# Mutating a nanobody against D-ribose pyranase

The nanobody covers a patch of D-ribose pyranase, from Actinomycetota, where beta strands run between helices and loops. This surface offers aromatic and aliphatic side chains, several glutamates and an accessible stretch of backbone.

Target sequence: MKYTGIINRDISAMVARTGHFDRIVISDAGFPIPAGVPCIDLSMGPNLPKVVDVLKMLTLELPIEQFWFASEIQPSADGRAKELSAIMTKAECIPLPHAEFKKLAYGAVGVIRTGDYLAWGNVMVASGVAY

Starting nanobody: EVQLLESGGGLVQPGGSLRLSCAASGFTFSKHTMSWVRQAPGKGPEWVSGITGKRDSAYYADSVKGRFTISRDNSKNTLYLQMNSLRAEDTAVYYCARVVVIFTPDPFAYRGQGTLVTVSS

Co-folded model of the target and the binder:
């Protein structure tokens, strides 16, 4: 049992099977889960946890090379763009229209569902190399 | 100072092709995701395509998939958009944009003056 980093057993297993260029979605509370993509549901209540809470823990154990977010988020985000930039300082960002984000999610290795209520608050990350 | 200068627009018949270029300066081009955004007359901006700096990973709006190809040459600080099988609905001003996530209301705010593409029979 780990005492630091990610201690959730299902998320730890997902991270361990995530290869280079594999994608993981960290979803808001309302995101439609793509058919055939495993879902780890962490939602406990409104905004608990938030997408950024999960991302902070993921960056400790997974090298993130790229991340995607919905281009609709920027004006309404309550500083979400600032939070994402502070967490993923080495990754390239790819803003996509939400419709395109949903299509890309079908190829993810998993979805981690949160309680986050921010409209278009979903983030997808791609694993890089540890070098 | 960041500068982005689009070129290659013009008048073309439906089914035709054009290649857009964007000369970039004032930043480390190879480290930034770049996008093409278009704005048709009387419409809001529409994202067309994006490409990462590190791996040249390319992404496209459904409306242009299979017809448009984004590319970049980091040695020349130049972004390209090859547009094939052009349709009337592709008529727009096309902007080259540097993607920025931090502290901006618009991730495409760093863009040039644009180049006009007119597709007309």
């Amino acid at each position: 049992m780990k005492y630091t980093g990610i201690i959730n057993r299902d998320i730890s297993a997902m991270v361990a099977r995530t290869g280079h260029f594999d994608r993981i979605v960290i979803s808001d509370a309302g995101f439609p889960i793509p058919a055939g993509v495993p879902c780890i549901d962490l939602s406990m209540g409104p905004n608990l946890p938030k997408v950024v809470d999960v991302l902070k823990m993921l960056t400790l154990e997974l090298p993130i090379e790229q991340f995607w977010f919905a281009s609709e988020i920027q004006p309404s985000a309550d500083g979400r763009a600032k939070e994402l930039s502070a967490i993923m300082t080495k990754a390239e960002c790819i803003p996509l229209p939400h419709a395109e984000f949903k299509k890309l999610a079908y190829g993810a290795v998993g979805v981690i569902r949160t309680g986050d209520y921010l409209a278009w608050g979903n983030v997808m990350v791609a694993s890089g190399v540890a070098y | 100072e960041v500068q982005l200068l689009e070129s290659g627009g013009g008048l073309v018949q439906p089914g035709g092709s054009l290649r857009l270029s964007c000369a970039a300066s004032g930043f480390t081009f190879s480290k930034h995701t770049m996008s093409w955004v278009r704005q048709a007359p009387g419409k809001g901006p529409e994202w067309v395509s994006g490409i990462t700096g590190k791996r040249d990973s390319a992404y496209y709006a459904d409306s242009v998939k299979g017809r448009f190809t984004i590319s970049r040459d980091n040695s020349k600080n130049t972004l390209y958009l090859q547009m094939n099988s052009l349709r009337a609905e592709d008529t727009a001003v096309y902007y080259c944009a540097r993607v920025v996530v931090i502290f901006t209301p618009d991730p495409f705010a760093y863009r040039g003056q644009g180049t006009l593409v007119t597709v007309s029979s």

All structures and outcomes here are computed predictions, not measurements. Numbering runs sequentially along each chain, with no antibody scheme. Mutations are always in the binder, and each mutant is compared with the parent sequence, the best design so far.

## Val99 to Met, Val101 to His

Does this pair improve affinity for the target?

Prediction: No, affinity is about steady. In the binder's CDR3 loop, Met99 keeps valine's contact with target Pro95. His101 lets go of target Phe69, Ala81 and Cys93, but binder Ile102 picks up the first two, perhaps compensating. The parent sequence stays.

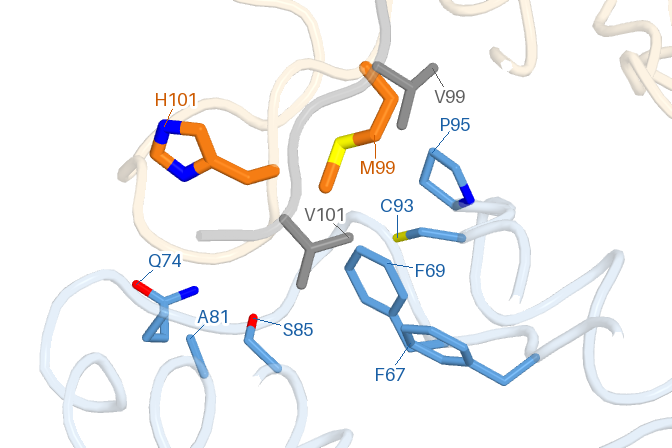
Val101 to His and Val99 to Met near target Phe69 and Pro95, with old side chains gray, new ones orange and target residues blue. The close-ups each come from a single predicted structure, whose polar contacts are dashed; the text goes by what most predictions agree on, which may be fewer bonds.

## His32 to Asn, Thr52 to Gln

Do these mutations compromise binding?

Prediction: No, binding is intact, though no better. Gln52 trades packing on target Glu92 for a hydrogen bond to target Trp68, while position 32 stays peripheral. The pose shifts and binder Arg55 loses its salt bridge to target Glu65, so the changes may cancel. Neither is kept.

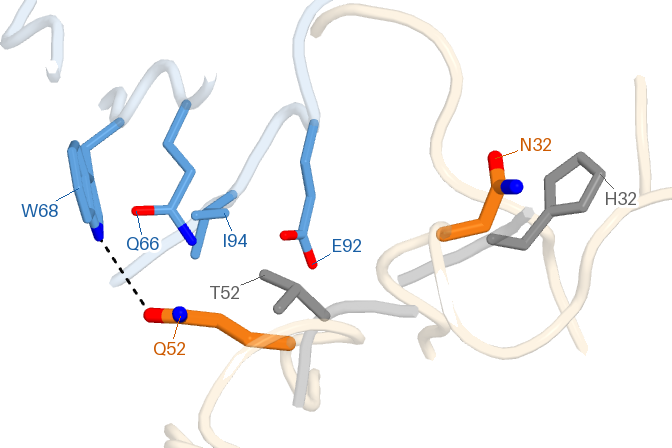
Thr52 to Gln and His32 to Asn, with target Trp68, Glu92 and Ile94.

## Ser57 to Tyr, Tyr59 to Arg, Val101 to Thr

Do these substitutions tend to improve or spoil binding?

Prediction: They tend to spoil it. Tyr59 rests on target Ile94 and Leu96 in the parent sequence, and Val101 also meets nonpolar surface. Polar replacements may suit those spots poorly, but the mutant has no reliable pose to confirm this.

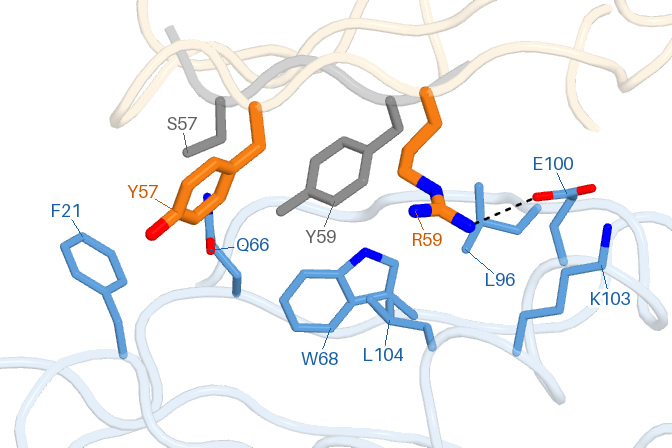
Tyr59 to Arg and Ser57 to Tyr, with target Trp68 and Leu96.

## Ile102 to Phe, Pro107 to Asn

Should this pair be avoided?

Prediction: Not necessarily; it's neutral. Phe102 reaches target Ile73, Arg80 and Ala81, where isoleucine made little contact. Possibly offsetting this, Asn107 leaves target Pro95 and binder Arg55 loses its salt bridge. The parent sequence stands.

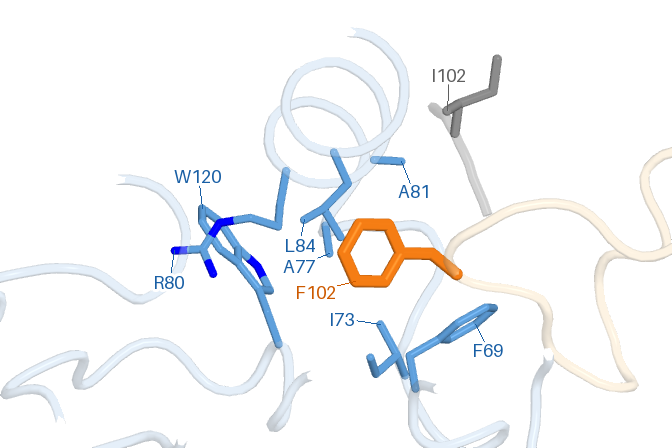
Ile102 to Phe near target Ile73, Arg80 and Ala81, with the old binder overlaid on the new pose.

## Thr33 to Val, Pro105 to Asp, Pro107 to Thr

Does affinity improve with these mutations?

Prediction: No, it drops sharply, and the binder's placement becomes uncertain. Valine lacks the hydroxyl with which Thr33 can hydrogen-bond to the backbone of target Cys93. That is a plausible cause, though removing two prolines could also loosen CDR3.

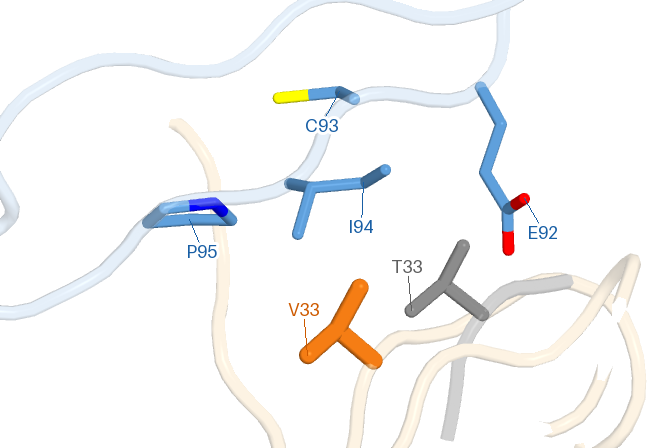
Thr33 to Val beside target Glu92, Cys93, Ile94 and Pro95.

## Gly53 to Val, Arg55 to Lys, Phe108 to Asn

Does this combination compromise binding?

Prediction: Yes, severely, and no dependable pose emerges. In the parent sequence, Gly53's backbone hydrogen-bonds to target Glu92, Arg55 pairs with target Glu65, and Phe108 lies against target Pro95. Disturbing any of these could be responsible.

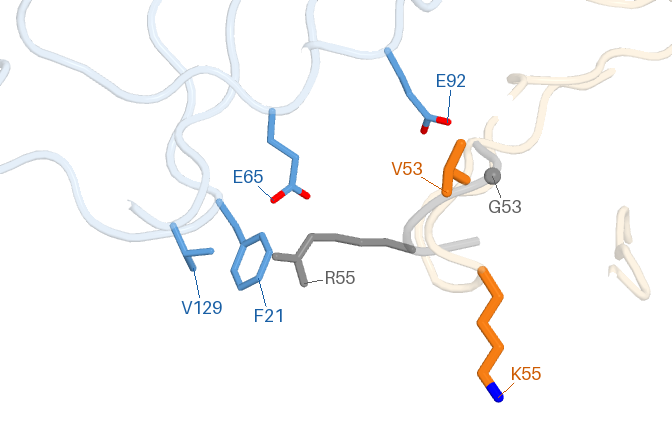
Arg55 to Lys and Gly53 to Val, overlaid on the earlier pose near target Glu65 and Glu92.

## Thr52 to His, Tyr59 to Ile, Ile102 to Gln

Is this set likely to improve or spoil binding?

Prediction: It spoils it badly. Thr52 and Tyr59 both lean on target Ile94 in the parent sequence, and differently shaped side chains may fit poorly there. Without a trustworthy pose, that remains a guess.

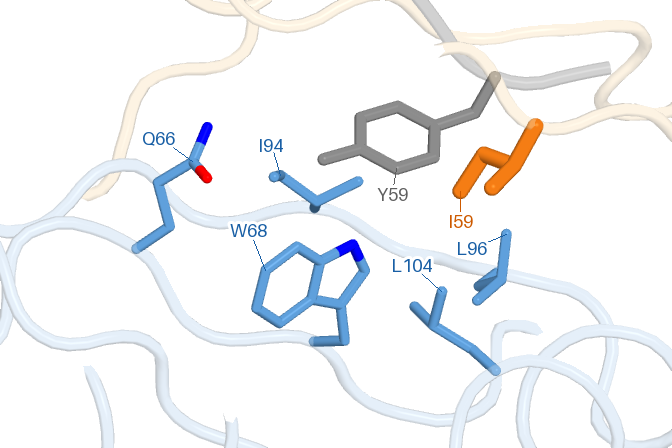
Tyr59 to Ile, with target Trp68, Ile94 and Leu96.

## Gly53 to Pro, Ser57 to Tyr

Should these mutations be avoided?

Prediction: Yes, binding drops steeply, leaving no convincing pose. Proline restricts the backbone and lacks an amide hydrogen, so it may break Gly53's bond to target Glu92. Ser57 has no stable contact to lose, though tyrosine's bulk could also interfere.

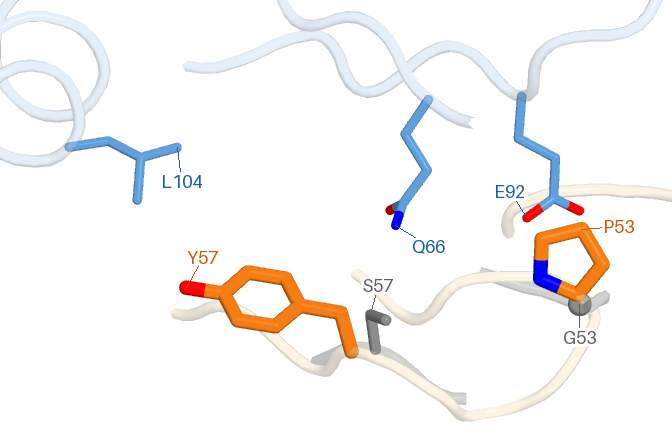
Ser57 to Tyr and Gly53 to Pro, overlaid on the earlier pose near target Gln66 and Glu92.

## Val100 to Ala, Thr104 to Leu

Does this pair raise affinity?

Prediction: Yes, affinity improves greatly. Neither old residue holds the target steadily. Leu104 now nestles against target Phe69, Ile73 and Ala81, while Ala100 grazes target Cys93. Binder Val101 and Pro107 gain packing too, so better hydrophobic coverage seems to outweigh losing Arg55's salt bridge. This mutant becomes the parent sequence.

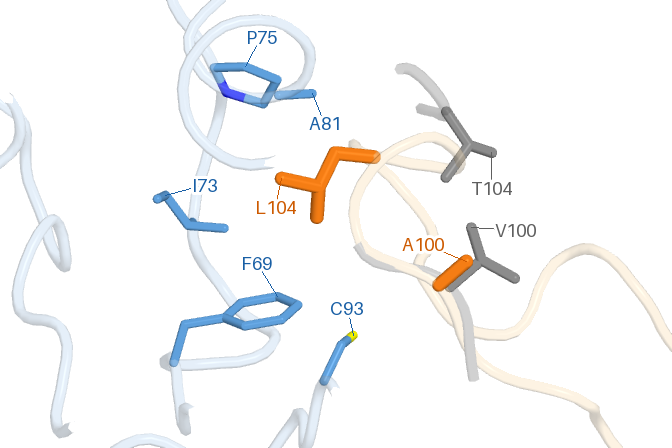
Thr104 to Leu and Val100 to Ala near target Phe69, Ile73 and Cys93, with the old binder overlaid.

## Gly53 to Asn, Ile102 to Trp, Pro105 to Lys

Is binding compromised by these changes?

Prediction: Yes, heavily. They alter residues that hydrogen-bond to target Glu92, rest on target Lys82 and skim target Pro75, respectively. The mutant cannot be placed reliably, so contacts can't identify the cause.

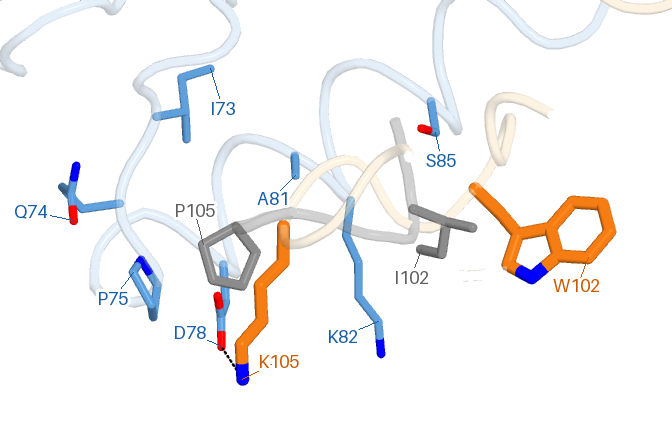
Ile102 to Trp and Pro105 to Lys, with target Pro75 and Lys82.

## Val99 to Pro, Val101 to Gly, Leu104 to Ile

Do these mutations tend to help or spoil binding?

Prediction: They tend to help, and all are carried forward. Pro99 stays on target Pro95, yet Gly101 and Ile104 loosen their hold around target Phe69. Binder Ile102 gains target Phe67, among other additions. Proline and glycine may reshape the loop favorably, as the mutated residues' own contacts don't explain the gain.

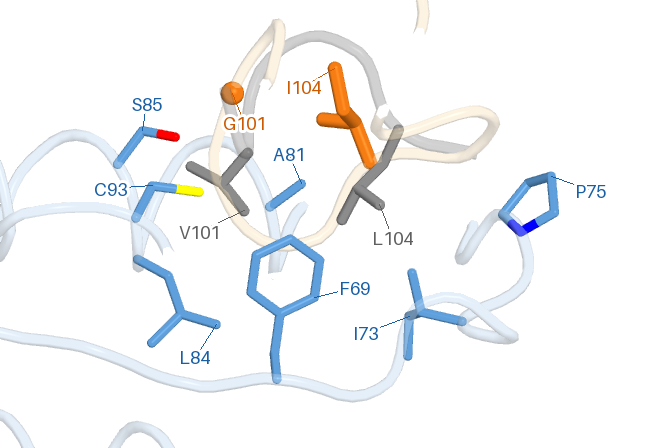
Val101 to Gly and Leu104 to Ile, with target Phe69, Ile73 and Ala81.

## Lys54 to His, Ser57 to His, Ile102 to Pro

Is this a combination to avoid?

Prediction: Not necessarily; it's neutral. Pro102 keeps target Phe67 and Cys93 and adds Ser85 and Met88. His54 swaps target Glu65 and Gln66 for Phe21, and His57 stays unengaged. The added contacts bring no clear benefit, so the parent sequence stays.

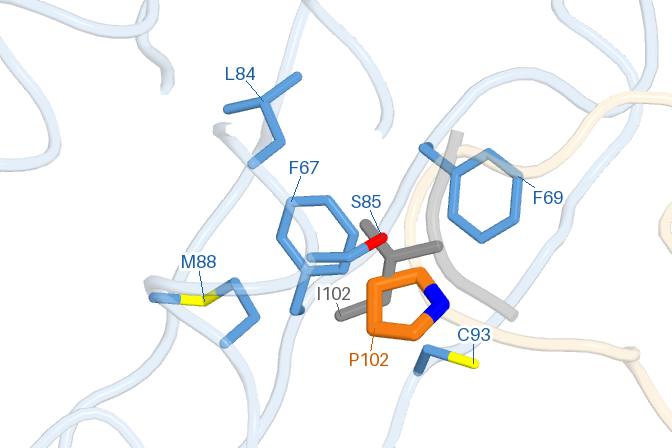
Ile102 to Pro, with target Phe67, Ser85, Met88 and Cys93.

## Pro99 to Val, Ile102 to Phe, Pro107 to Leu

Does this mutant have better affinity?

Prediction: No, affinity falls sharply. Val99 and Phe102 gain contacts, but Leu107 gives up target Phe69, Ser71 and Pro95. Binder Phe103 also loses target Phe69 and Leu84, which Phe102 now touches. The rings may compete, and losing prolines may slacken the loop.

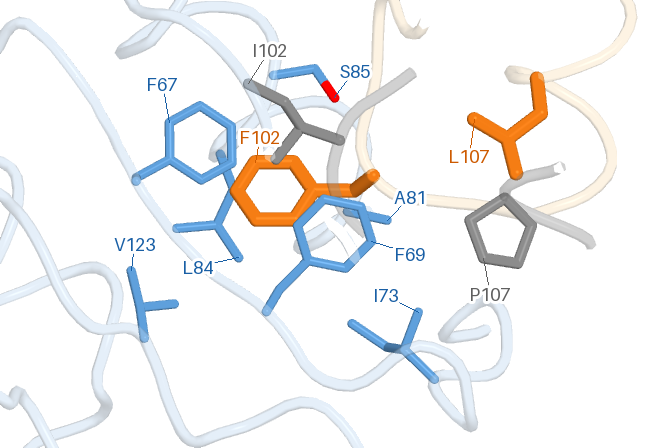
Ile102 to Phe and Pro107 to Leu, with target Phe67, Phe69 and Leu84.

## Ile102 to Leu, Phe103 to Pro, Pro105 to Asp

Do these substitutions compromise binding?

Prediction: Yes, binding weakens. Phe103 fills a hydrophobic patch including target Phe69, Ile73 and Leu84, whereas Pro103 meets only target Lys82. Leu102 leaves target Phe67, and Asp105 merely brushes target Pro75. Lost nonpolar packing is the likely cost.

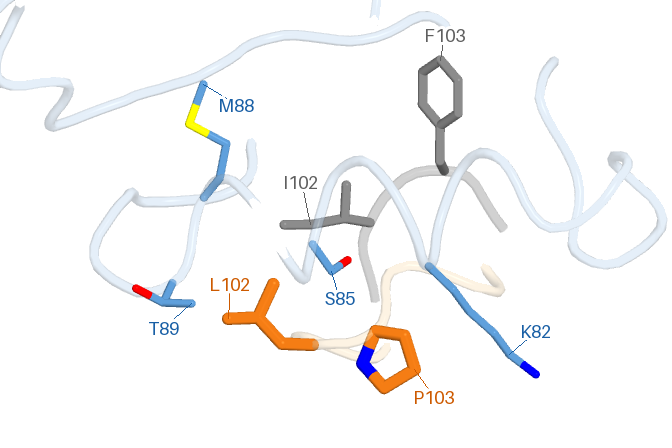
Phe103 to Pro and Ile102 to Leu near target Lys82 and Ser85, with the old binder overlaid.

## Lys54 to Asn, Arg55 to Ile, Tyr59 to Phe

Would these CDR2 mutations improve or spoil binding?

Prediction: They tend to spoil it. Asn54 loses the backbone hydrogen bond to target Glu92, Ile55 leaves target Phe21, and Phe59 touches target Trp68 but lacks the hydroxyl to hydrogen-bond with it. Each loss may contribute.

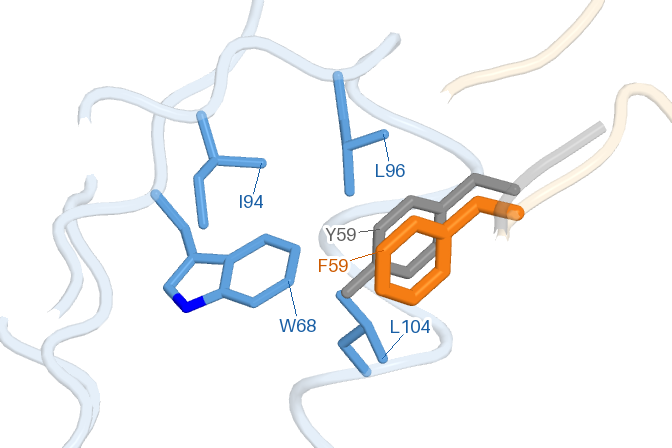
Tyr59 to Phe, with target Trp68 and Leu96.

## His32 to Tyr, Ile102 to Pro, Phe103 to Asn

Should this set be avoided?

Prediction: No, it boosts binding and becomes the parent sequence. Asn103 exchanges hydrophobic packing for hydrogen bonds to the backbone of target Ser85, Met88 and Thr89. Pro102 bonds backbone to backbone with target Cys93, binder Pro105 moves onto target Phe67, and Tyr32 stays peripheral. The rearranged loop seems to satisfy polar backbone while still covering nonpolar surface.

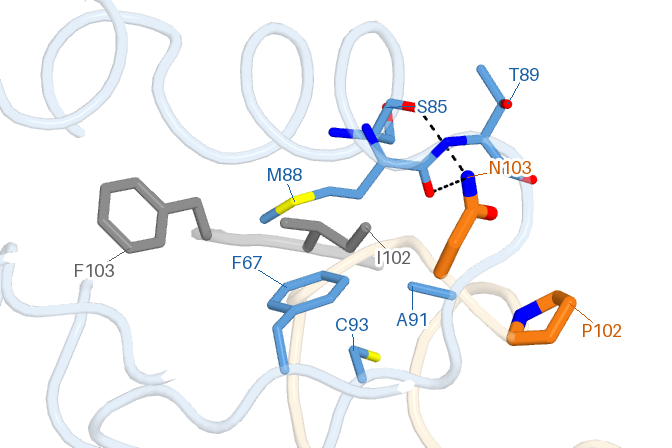
Phe103 to Asn and Ile102 to Pro near target Ser85, Thr89 and Cys93, with the old binder overlaid.

## Gly53 to His, Asp106 to Trp

Does this pair improve affinity?

Prediction: No, affinity drops greatly. His53 retains the bond to target Glu92 and Trp106 still touches target Pro75, though binder Arg55 loses the salt bridge it had regained. Contacts hardly explain so large a fall; backbone strain from replacing glycine is one possibility.

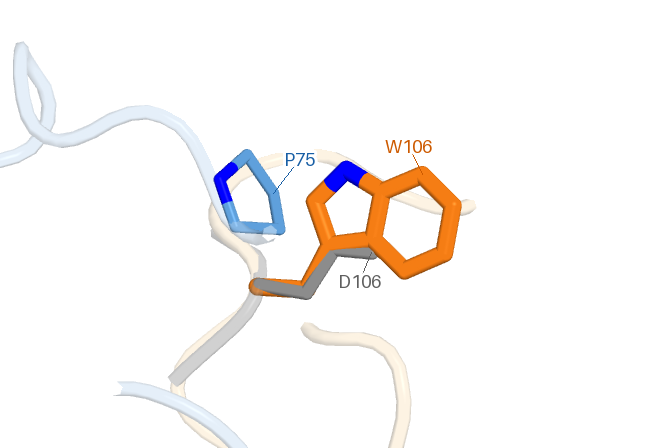
Asp106 to Trp beside target Pro75.

## Tyr32 to Asn, Asp106 to Tyr

Does binding suffer with these mutations?

Prediction: No, it holds about level. Position 32 still only grazes target Glu92. Tyr106 keeps target Pro75 and adds Ala81, perhaps balanced by binder Pro107 leaving target Pro95. Neither mutation is kept.

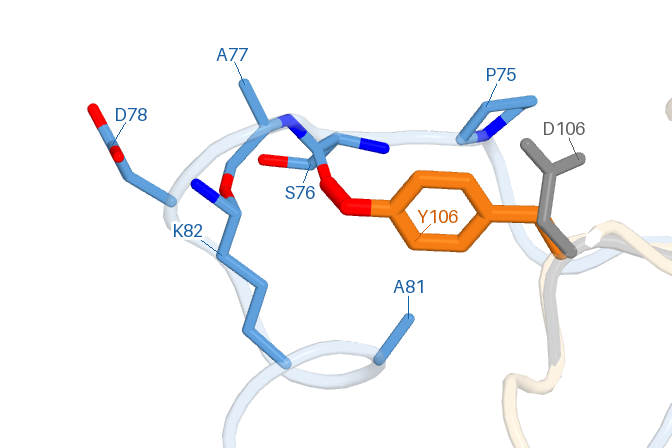
Asp106 to Tyr, with target Pro75 and Ala81.

## What this target wants from a binder

The best design carries His32 to Tyr, Val99 to Pro, Val100 to Ala, Val101 to Gly, Ile102 to Pro, Phe103 to Asn and Thr104 to Ile. It is predicted to bind far better than the start, with a confidently modelled interface.

Final sequence: EVQLLESGGGLVQPGGSLRLSCAASGFTFSKYTMSWVRQAPGKGPEWVSGITGKRDSAYYADSVKGRFTISRDNSKNTLYLQMNSLRAEDTAVYYCARPAGPNIPDPFAYRGQGTLVTVSS

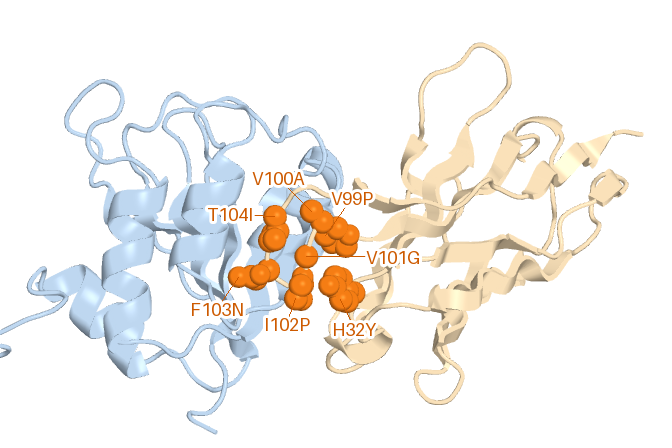
The final complex, with the target pale blue, the binder pale orange and mutated side chains as orange spheres.

The predictions favor hydrogen bonds along the target's strand at Glu92 and Cys93, supplied by binder Thr33 and the backbones of Gly53, Lys54 and Pro102. Nearby, binder Arg55 offers a positive charge to target Glu65, Tyr59 hydrogen-bonds to target Trp68, and the rings of Tyr59 and Trp47 cover target Leu96.

In CDR3, they favor a proline-rich loop combining packing with polar contacts. Binder Pro105 covers target Phe67, Phe69, Ala81 and Leu84, binder Pro107 and Phe108 sit on target Pro95, and the small amide of binder Asn103 engages the target's backbone.

They disfavor replacing binder Gly53 or Tyr59: every such mutant fares worse, although each carries other mutations too. Removing Thr33's hydroxyl also looks risky, as does giving up hydrophobic packing with nothing in return. Bulk is no shortcut either, since no mutant with an aromatic residue at binder position 102 or 106 improves predicted binding.